# Mutating a minibinder against a Ysc84 actin-binding domain-containing protein

The target is a Ysc84 actin-binding domain-containing protein from unclassified Gemmatimonadota.

Target sequence: MVALLLQLLQVPSQTPPINPACERVLSAARVGRIAGVAGVHLVPRDPSKGAGGICNYALAGDTLLVIVMISRSSHTMQQFEATKVGSIGLLNQQPVSGLGDEAFTYGQYGEDLLVRKGNVLVGVTTFLRTIRRPARVQGPRLSRDQLVAVAQEVLTRS

Starting binder: MTKEEAYKKLKKLIEEGDFDIDDYKEFFEKNKKELKELMKELGVDVYDKDEDVMNVLFLLMFALA

This is the structural model for those sequences.
């Protein structure tokens, strides 16, 4: 028991670092203010294990609140258009005016948002992911206006 | 194949595979050929660069419920 408690109290050097770009462009405190909830934190993530620029904002117990993908690329228009084409007719795509150069919501309940401004691409989702076991617990869903506010913060600081 | 059939296969591959949103690069590398074929059937003409395929795949997967 004591050895287990000491292991739990130690912060191992192998804990994945929080992506520094996530904190700079959209702090957990700002997400908490937008969502109207306390206790938001960035989930540590190993950048070598997936697409770069993924920011996972969670509540206690890694309860899902919002995931943000941020990409800066000369291919941004192509990635935006490919996602738009891939989601059209299947995924409830609705345009959003006044956000970046072009934006739309998608997903069965409008839970996903994609935004492009210049060579910056921002994806935002508030949906519980149940595809991989164990499934993460779903926190409160952000409204459309809250998703837009999240994306705007990222665009302002990108 | 129809876009609806391709979408159902993509969803099934993700649901039954080793997909992990925090570590999906391994899933992509393991299934790259099938994923590219399914995305092509969805009308997604991504370039040969794996980063483009991975980013678009990731964004489409937001909507898989």
């Amino acid at each position: 028991m004591v050895a287990l408690l000491l292991q739990l109290l130690q912060v191992p050097s192998q804990t994945p670092p929080i992506n520094p770009a996530c904190e700079r462009v959209l702090s957990a405190a700002r997400v908490g203010r937008i969502a109207g909830v306390a206790g938001v934190h960035l989930v540590p993530r190993d950048p070598s294990k997936g697409a770069g620029g993924i920011c996972n904002y969670a509540l206690a117990g890694d309860t899902l609140l919002v995931i943000v993908m941020i990409s800066r690329s000369s291919h941004t228009m192509q990635q935006f258009e490919a996602t738009k084409v891939g989601s059209i007719g299947l995924l409830n795509q609705q345009p959003v005016s006044g956000l970046g150069d072009e934006a739309f919501t998608y997903g069965q309940y409008g839970e996903d948002l994609l935004v492009r401004k210049g060579n910056v691409l921002v994806g935002v989702t508030t949906f519980l992911r149940t595809i991989r076991r164990p499934a993460r617990v779903q926190g409160p869903r952000l409204s459309r206006d809250q998703l837009v506010a999240v994306a705007q913060e990222v665009l302002t600081r990108s | 194949m129809t876009k609806e059939e391709a979408y159902k296969k993509l969803k099934k591959l993700i649901e039954e595979g080793d997909f992990d949103i925090d570590d999906y690069k391994e899933f992509f590398e393991k299934n790259k050929k099938e994923l590219k074929e399914l995305m092509k059937e969805l009308g997604v003409d991504v370039y040969d660069k794996d980063e483009d395929v991975m980013n678009v795949l990731f964004l489409l997967m937001f909507a898989l419920a």

All structures and binding effects here are computed predictions, with no experimental measurements behind them.

## Helix 3 and the target's strands

Q: Trial 1 mutates helix 3 of the starting binder, the first parent. What does L59H/A63P do?

A: It brings a large predicted loss, with no reliable pose. Binder L59 normally nestles against target M69, T83 and L114, and binder A63 against target L91 and Y106. Histidine adds polarity to a greasy site and proline can disrupt a helix, so either could be responsible.

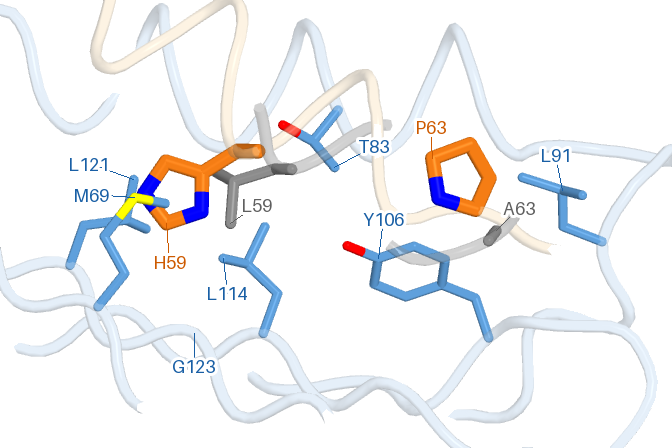
L59H/A63P near target M69, L91, Y106 and L114, with old side chains gray, new ones orange and target residues blue. The close-ups each come from a single predicted structure, whose polar contacts are dashed; some don't hold up in repeat predictions, and the text doesn't count them.

Q: Trial 2 stays on helix 3. How does N55Y/L59V fare?

A: It is predicted to bind far worse, and its placement is uncertain. Binder N55 touches target M69 and hydrogen-bonds to Q79. Tyrosine may crowd that spot, while valine may fall short of leucine's reach.

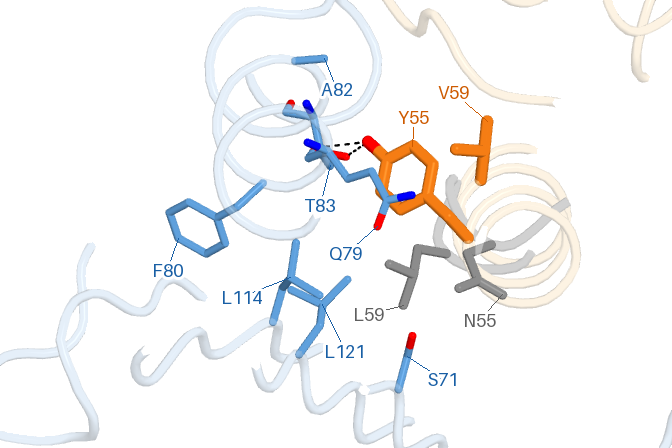
N55Y/L59V near target Q79, T83 and L114.

## Helix 1 and the adjoining segment

Q: What follows from F19V/Y24M in trial 3?

A: Predicted binding is sharply reduced, leaving no dependable pose. Binder F19 only grazes target I131 and R132, whereas binder Y24 rests on target A51 and forms a backbone hydrogen bond with target K49. The aromatic rings may help shape this segment, though neither is tested alone.

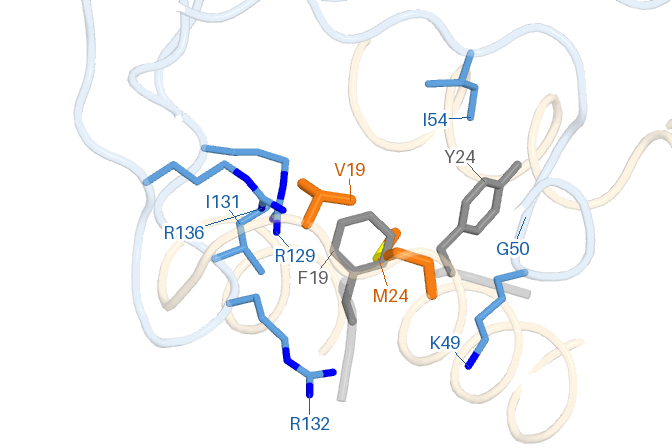
F19V/Y24M laid onto the parent's pose, near target K49, I131 and R132.

Q: Trial 4 makes Y7M in helix 1. What happens?

A: The mutation is predicted to be harmless, but is not kept. Methionine covers target L90 and L91 as tyrosine does, suggesting that another sizeable nonpolar side chain can serve here.

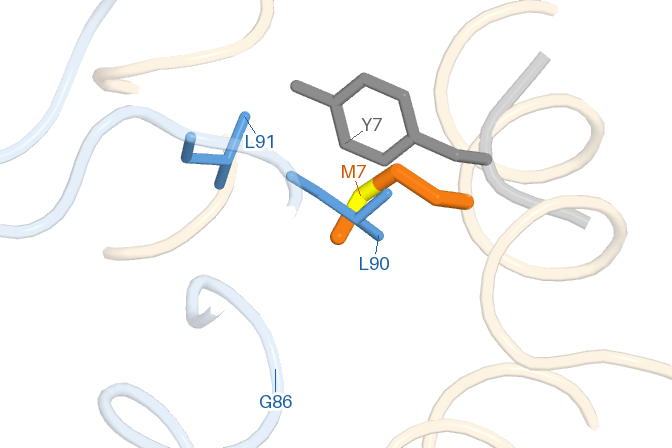
Y7M near target G86, L90 and L91.

Q: What is the effect of D20E, in the loop after helix 1, in trial 5?

A: It gives a predicted gain and becomes the parent. Aspartate hardly reaches target R136, but glutamate, a carbon longer, forms a salt bridge with it. The charge is the same, so reach is the likely advantage. Binder D22 also gains a backbone hydrogen bond to target R45.

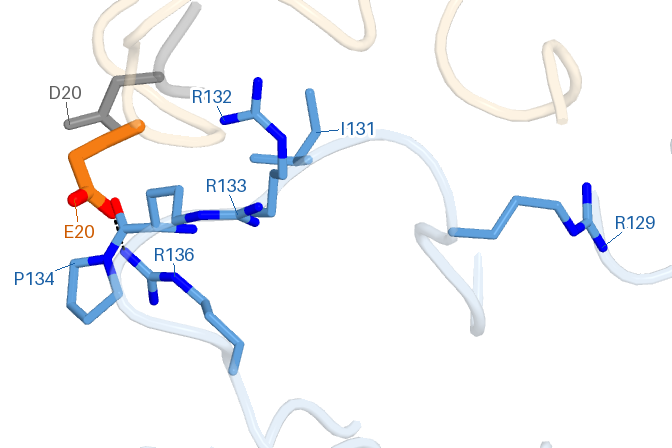
D20E near target R132, R133 and R136.

## Helix 3 and the binder's loops

Q: Trial 6 makes A63G near the end of helix 3. How does it compare?

A: Predicted binding is essentially unchanged, and the parent stays. Alanine's packing against target L91 and Y106 gives way to a backbone hydrogen bond with target D112, perhaps an even trade.

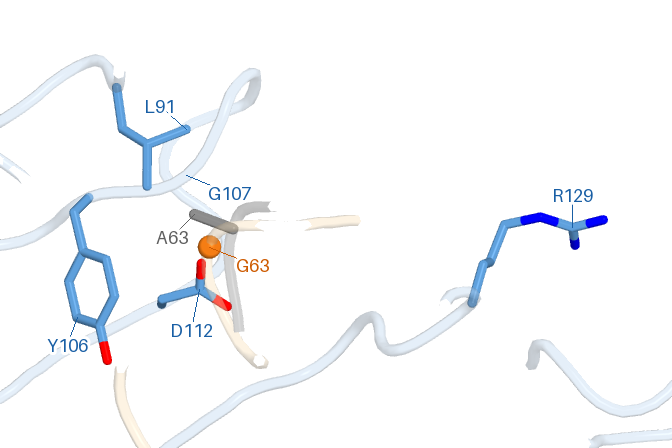
A63G near target L91, Y106 and D112.

Q: What does I21M/L59F do in trial 7?

A: The pair is predicted to be very harmful. Binder M21 keeps target I131 but exchanges L128 for I67. Binder F59 reaches target L121 and G123 and leaves T83, while binder D23 and K25 stop packing against target K49. The bulky ring may shift the binder, although methionine could contribute.

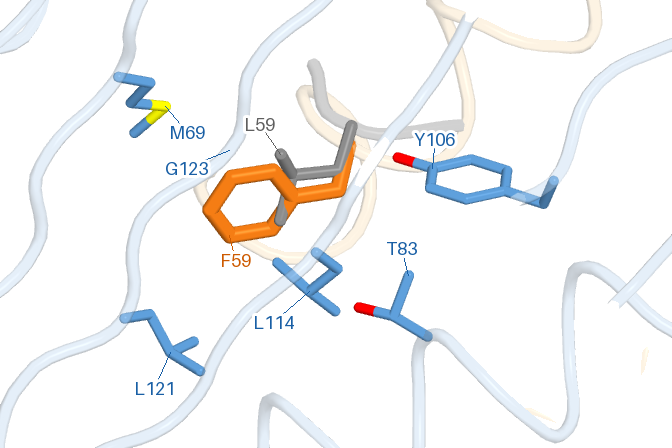
L59F near target M69, L114 and L121.

Q: Trial 8 combines E20D/K25E. What is the result?

A: This variant is predicted to bind worse. Back to aspartate, binder position 20 pairs with target R132 instead of R136. Binder E25, in helix 2, gains a salt bridge to target R45, but binder D22 loses its hydrogen bond there. Undoing D20E may explain the loss; new salt bridges do not guarantee a benefit.

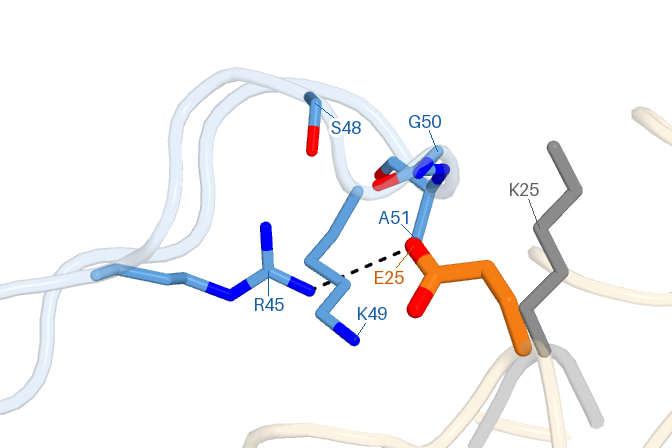
K25E near target R45, K49 and G50.

Q: How do the loop mutations D23W/G43F fare in trial 9?

A: They cause a large predicted loss, and no convincing pose emerges. Binder D23 lies against target K49, and binder G43 skims target V85. Tryptophan removes a charge suited to lysine, while phenylalanine may strain a turn that relies on glycine's flexibility.

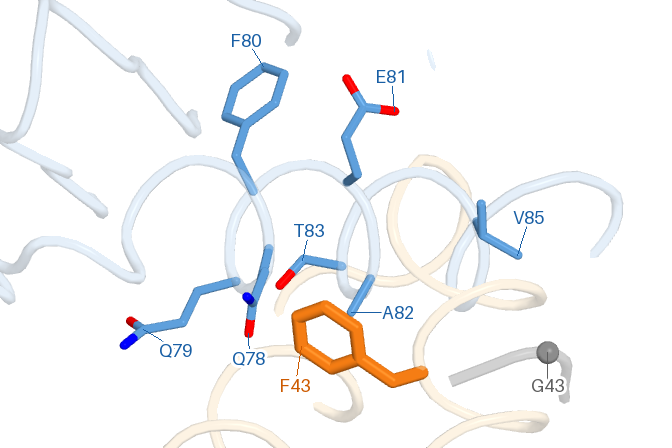
G43F laid onto the parent's pose, near target A82 and V85.

Q: Trial 10 makes L59A alone. What happens?

A: Predicted binding is greatly reduced. Alanine keeps the backbone hydrogen bond to target Y106 and still touches T83, but loses M69 and L114. This single mutation suggests that leucine's filling of the hydrophobic site is central to the interface.

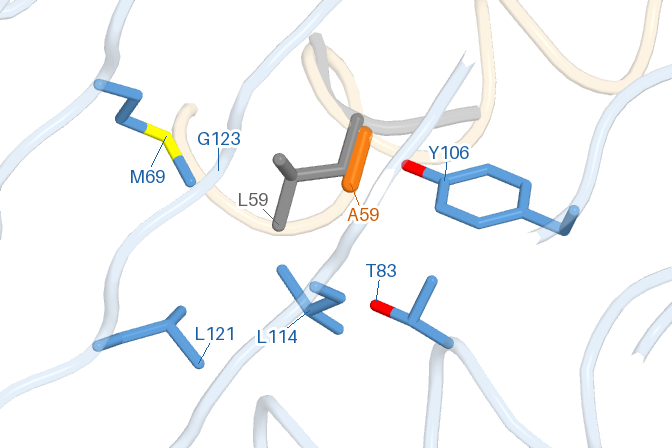
L59A near target M69, T83 and L114.

Q: What comes of V56I/L59S in trial 11?

A: A large predicted loss follows. Binder I56 keeps target Q79 but loses A82. Binder S59 retains only target T83, without the hydrogen bond to Y106. As with alanine, an underfilled site is a plausible cause, though V56I may add to it.

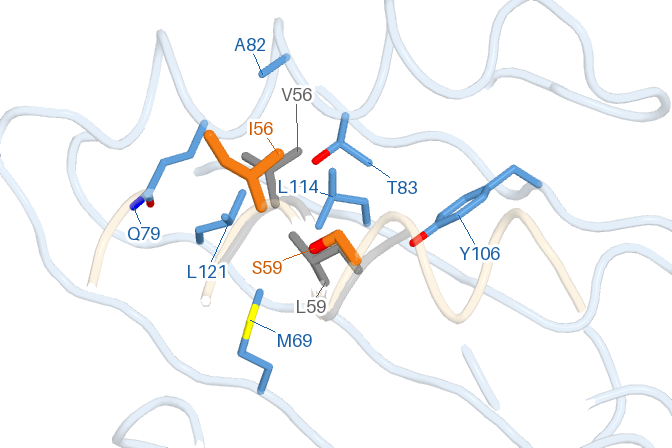
V56I/L59S near target Q79, A82, T83 and L114.

Q: Trial 12 pairs V44P/L64S. How does it do?

A: It is predicted to bind much worse, without a trustworthy pose. Binder V44 sits against target A82, while binder L64 has no consistent target partner. Proline may distort the loop, or serine may weaken the binder's own packing.

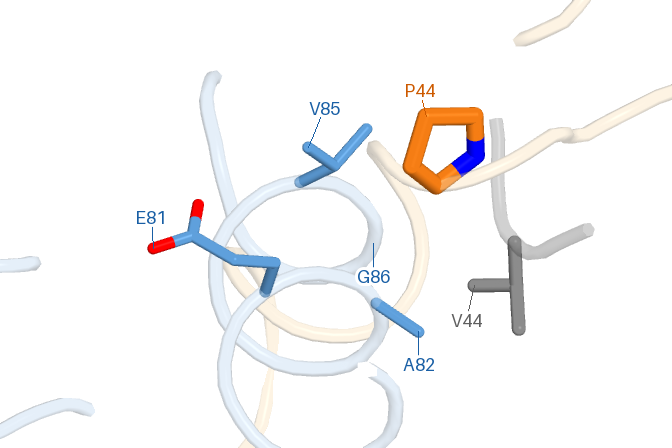
V44P laid onto the parent's pose, near target A82 and V85.

Q: And G17P, just after helix 1, in trial 13?

A: It is predicted to be harmless and is not adopted. Glycine's backbone hydrogen bond to target R132 disappears, and proline merely brushes R132 and R133. New contacts from binder Y24 to target I54 and from binder E26 to target K49 may compensate.

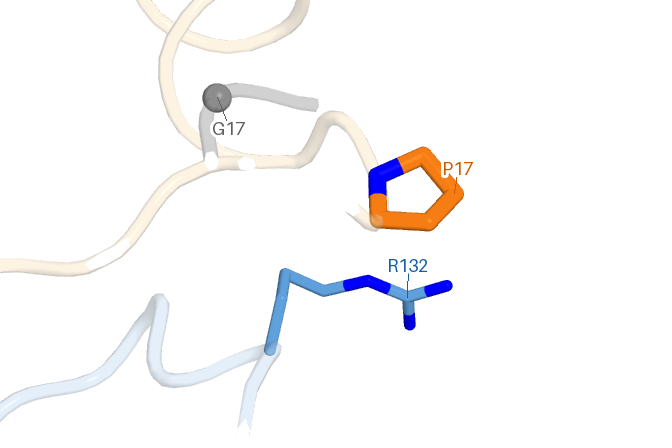
G17P near target R132, with the old binder laid onto the new pose.

Q: Trial 14 swaps isomers with I21L/L59I. What is the outcome?

A: Predicted binding falls steeply. Binder L21 trades target I131 for I67, and binder I59 trades target T83 for L121. Binder D52 and N55 lose hydrogen bonds to target H75 and Q79, respectively. Size and hydrophobicity are preserved, so side-chain shape seems to matter at one or both positions.

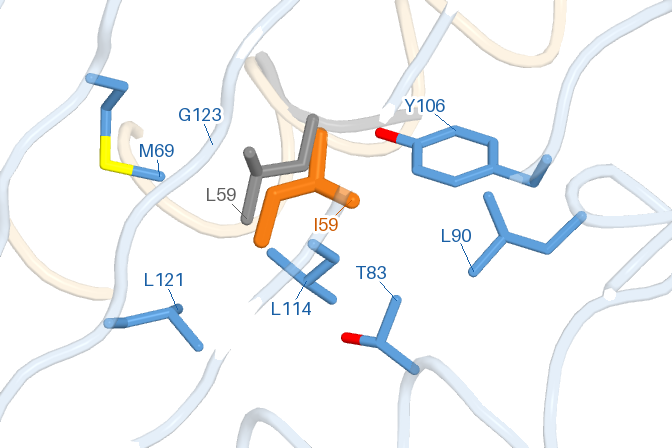
L59I near target M69, T83, L114 and L121.

## The flanking helices and helix 3

Q: What does E15L, in helix 1, do in trial 15?

A: Predicted binding is about the same, so the parent is retained. Glutamate only skirts target T130 and R132, and leucine settles against T130. This contact at the rim apparently adds little.

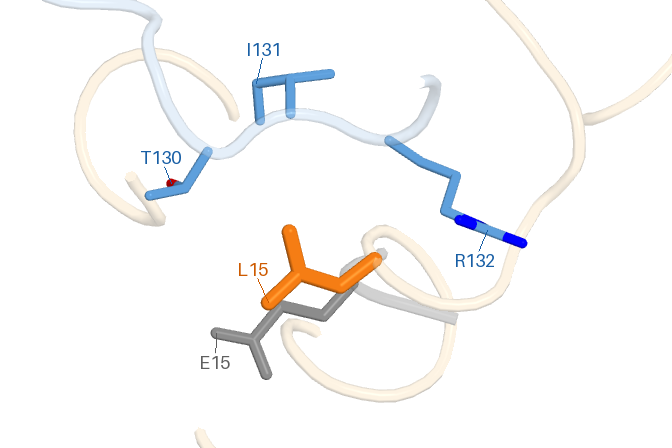
E15L near target T130, I131 and R132.

Q: How does E16Y/L59R fare in trial 16?

A: It is predicted to be severely harmful, with no well-defined pose. Binder E16 scarcely meets target R132. Arginine at binder position 59 is the likelier cause, since it would bury a charge beside target M69 and L114.

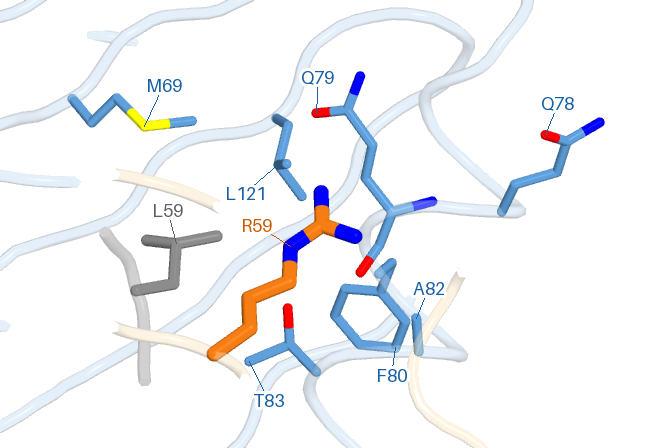
L59R laid onto the parent's pose, near target M69, T83 and L121.

Q: Trial 17 makes K3R/N55I, in helices 1 and 3. What results?

A: Predicted binding is improved, and this becomes the parent. Binder K3 has no lasting target contact, but arginine hydrogen-bonds to the backbone of target V85 and I88. Binder I55 gives up asparagine's hydrogen bond to target Q79 yet still packs against M69 and Q79, and its nonpolar surface may suit methionine better. Either mutation could supply the gain.

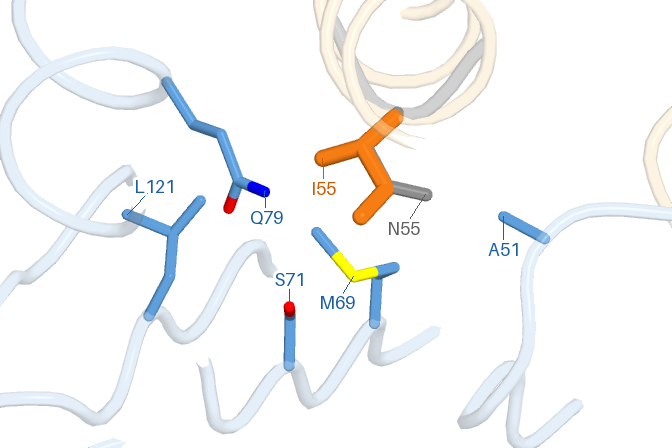
N55I near target M69, S71 and Q79.

Q: What is the effect of L42I/Y47L, in helix 2 and the next loop, in trial 18?

A: The pair is predicted to be helpful and is carried forward. Binder I42 rests on target G86, which leucine only grazes. Binder L47 keeps tyrosine's contact with target Q78 and adds A82, and binder Y7 gains a hydrogen bond to the backbone of target G89. Together they probably fit this target helix more snugly.

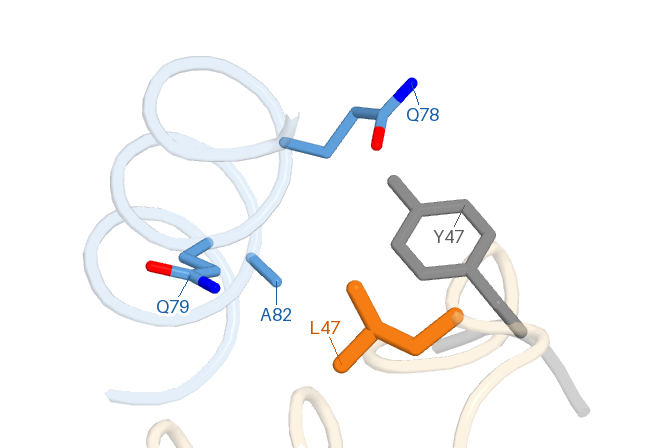
Y47L near target Q78, Q79 and A82.

Q: Trial 19 combines Y7K/A63G. What happens?

A: The result is a large predicted loss. Binder K7 keeps target G89 and L90 but loses tyrosine's packing and hydrogen bond at G86. Binder G63 barely meets target Y106, and binder I42 leaves target G86. Because A63G was tolerated in an earlier parent, lysine's charge beside a nonpolar patch is the likelier problem, though the combination may matter.

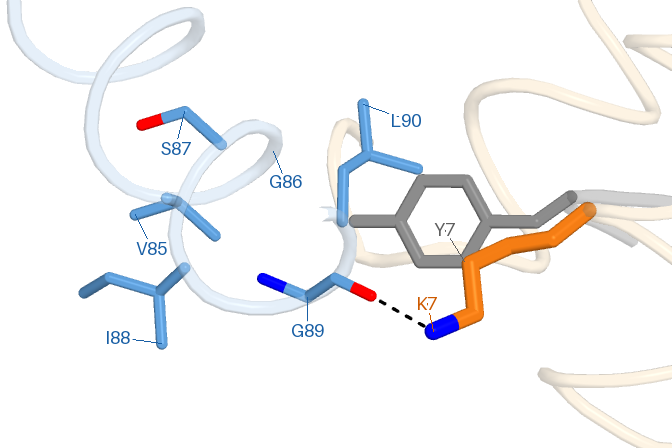
Y7K near target G86, G89 and L90.

## What the target wants from a binder

The best design comes from trial 18 and carries K3R/D20E/L42I/Y47L/N55I. It is predicted to bind far better than the starting binder, with a confidently modelled interface.

Final binder: MTREEAYKKLKKLIEEGDFEIDDYKEFFEKNKKELKELMKEIGVDVLDKDEDVMIVLFLLMFALA

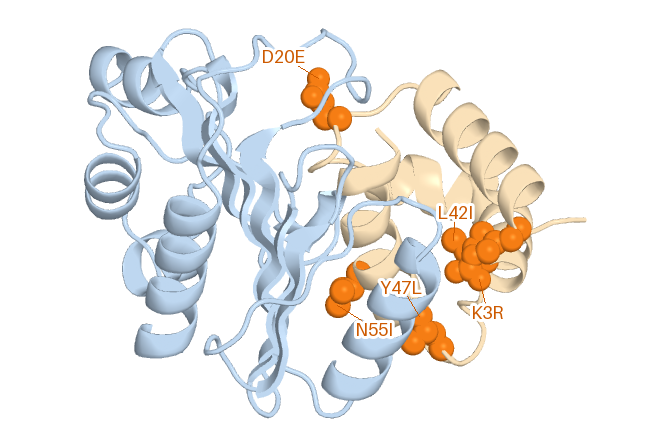
The final complex, with the target pale blue, the binder pale orange and side chains that differ from the start as orange spheres.

The predictions favor a hydrophobic face on binder helix 3, centered on L59 against target M69, T83 and L114. Every variant replacing this leucine fares far worse, although only alanine is tested alone. Binder I55 joins this face, as do F58 and F62, whose rings cover the target's strands but are never mutated.

Along the target helix from Q78 to I88, the predictions favor branched nonpolar residues at binder positions 42 and 47 and a backbone-binding arginine at position 3, with the caveat that each arrives in a pair. Binder position 7 suits tyrosine near target L90, with methionine tolerated in the starting design. In the loop after helix 1, glutamate at binder position 20 is favored for reaching target R136, while binder Y24 and K25 hold target K49 through backbone hydrogen bonds.

Binder positions 15 and 17 appear more forgiving. The predictions argue against shrinking, enlarging, reshaping or charging binder L59, and suggest caution with lysine at position 7, proline in helix 3 and substitutions in the loop at positions 43 and 44.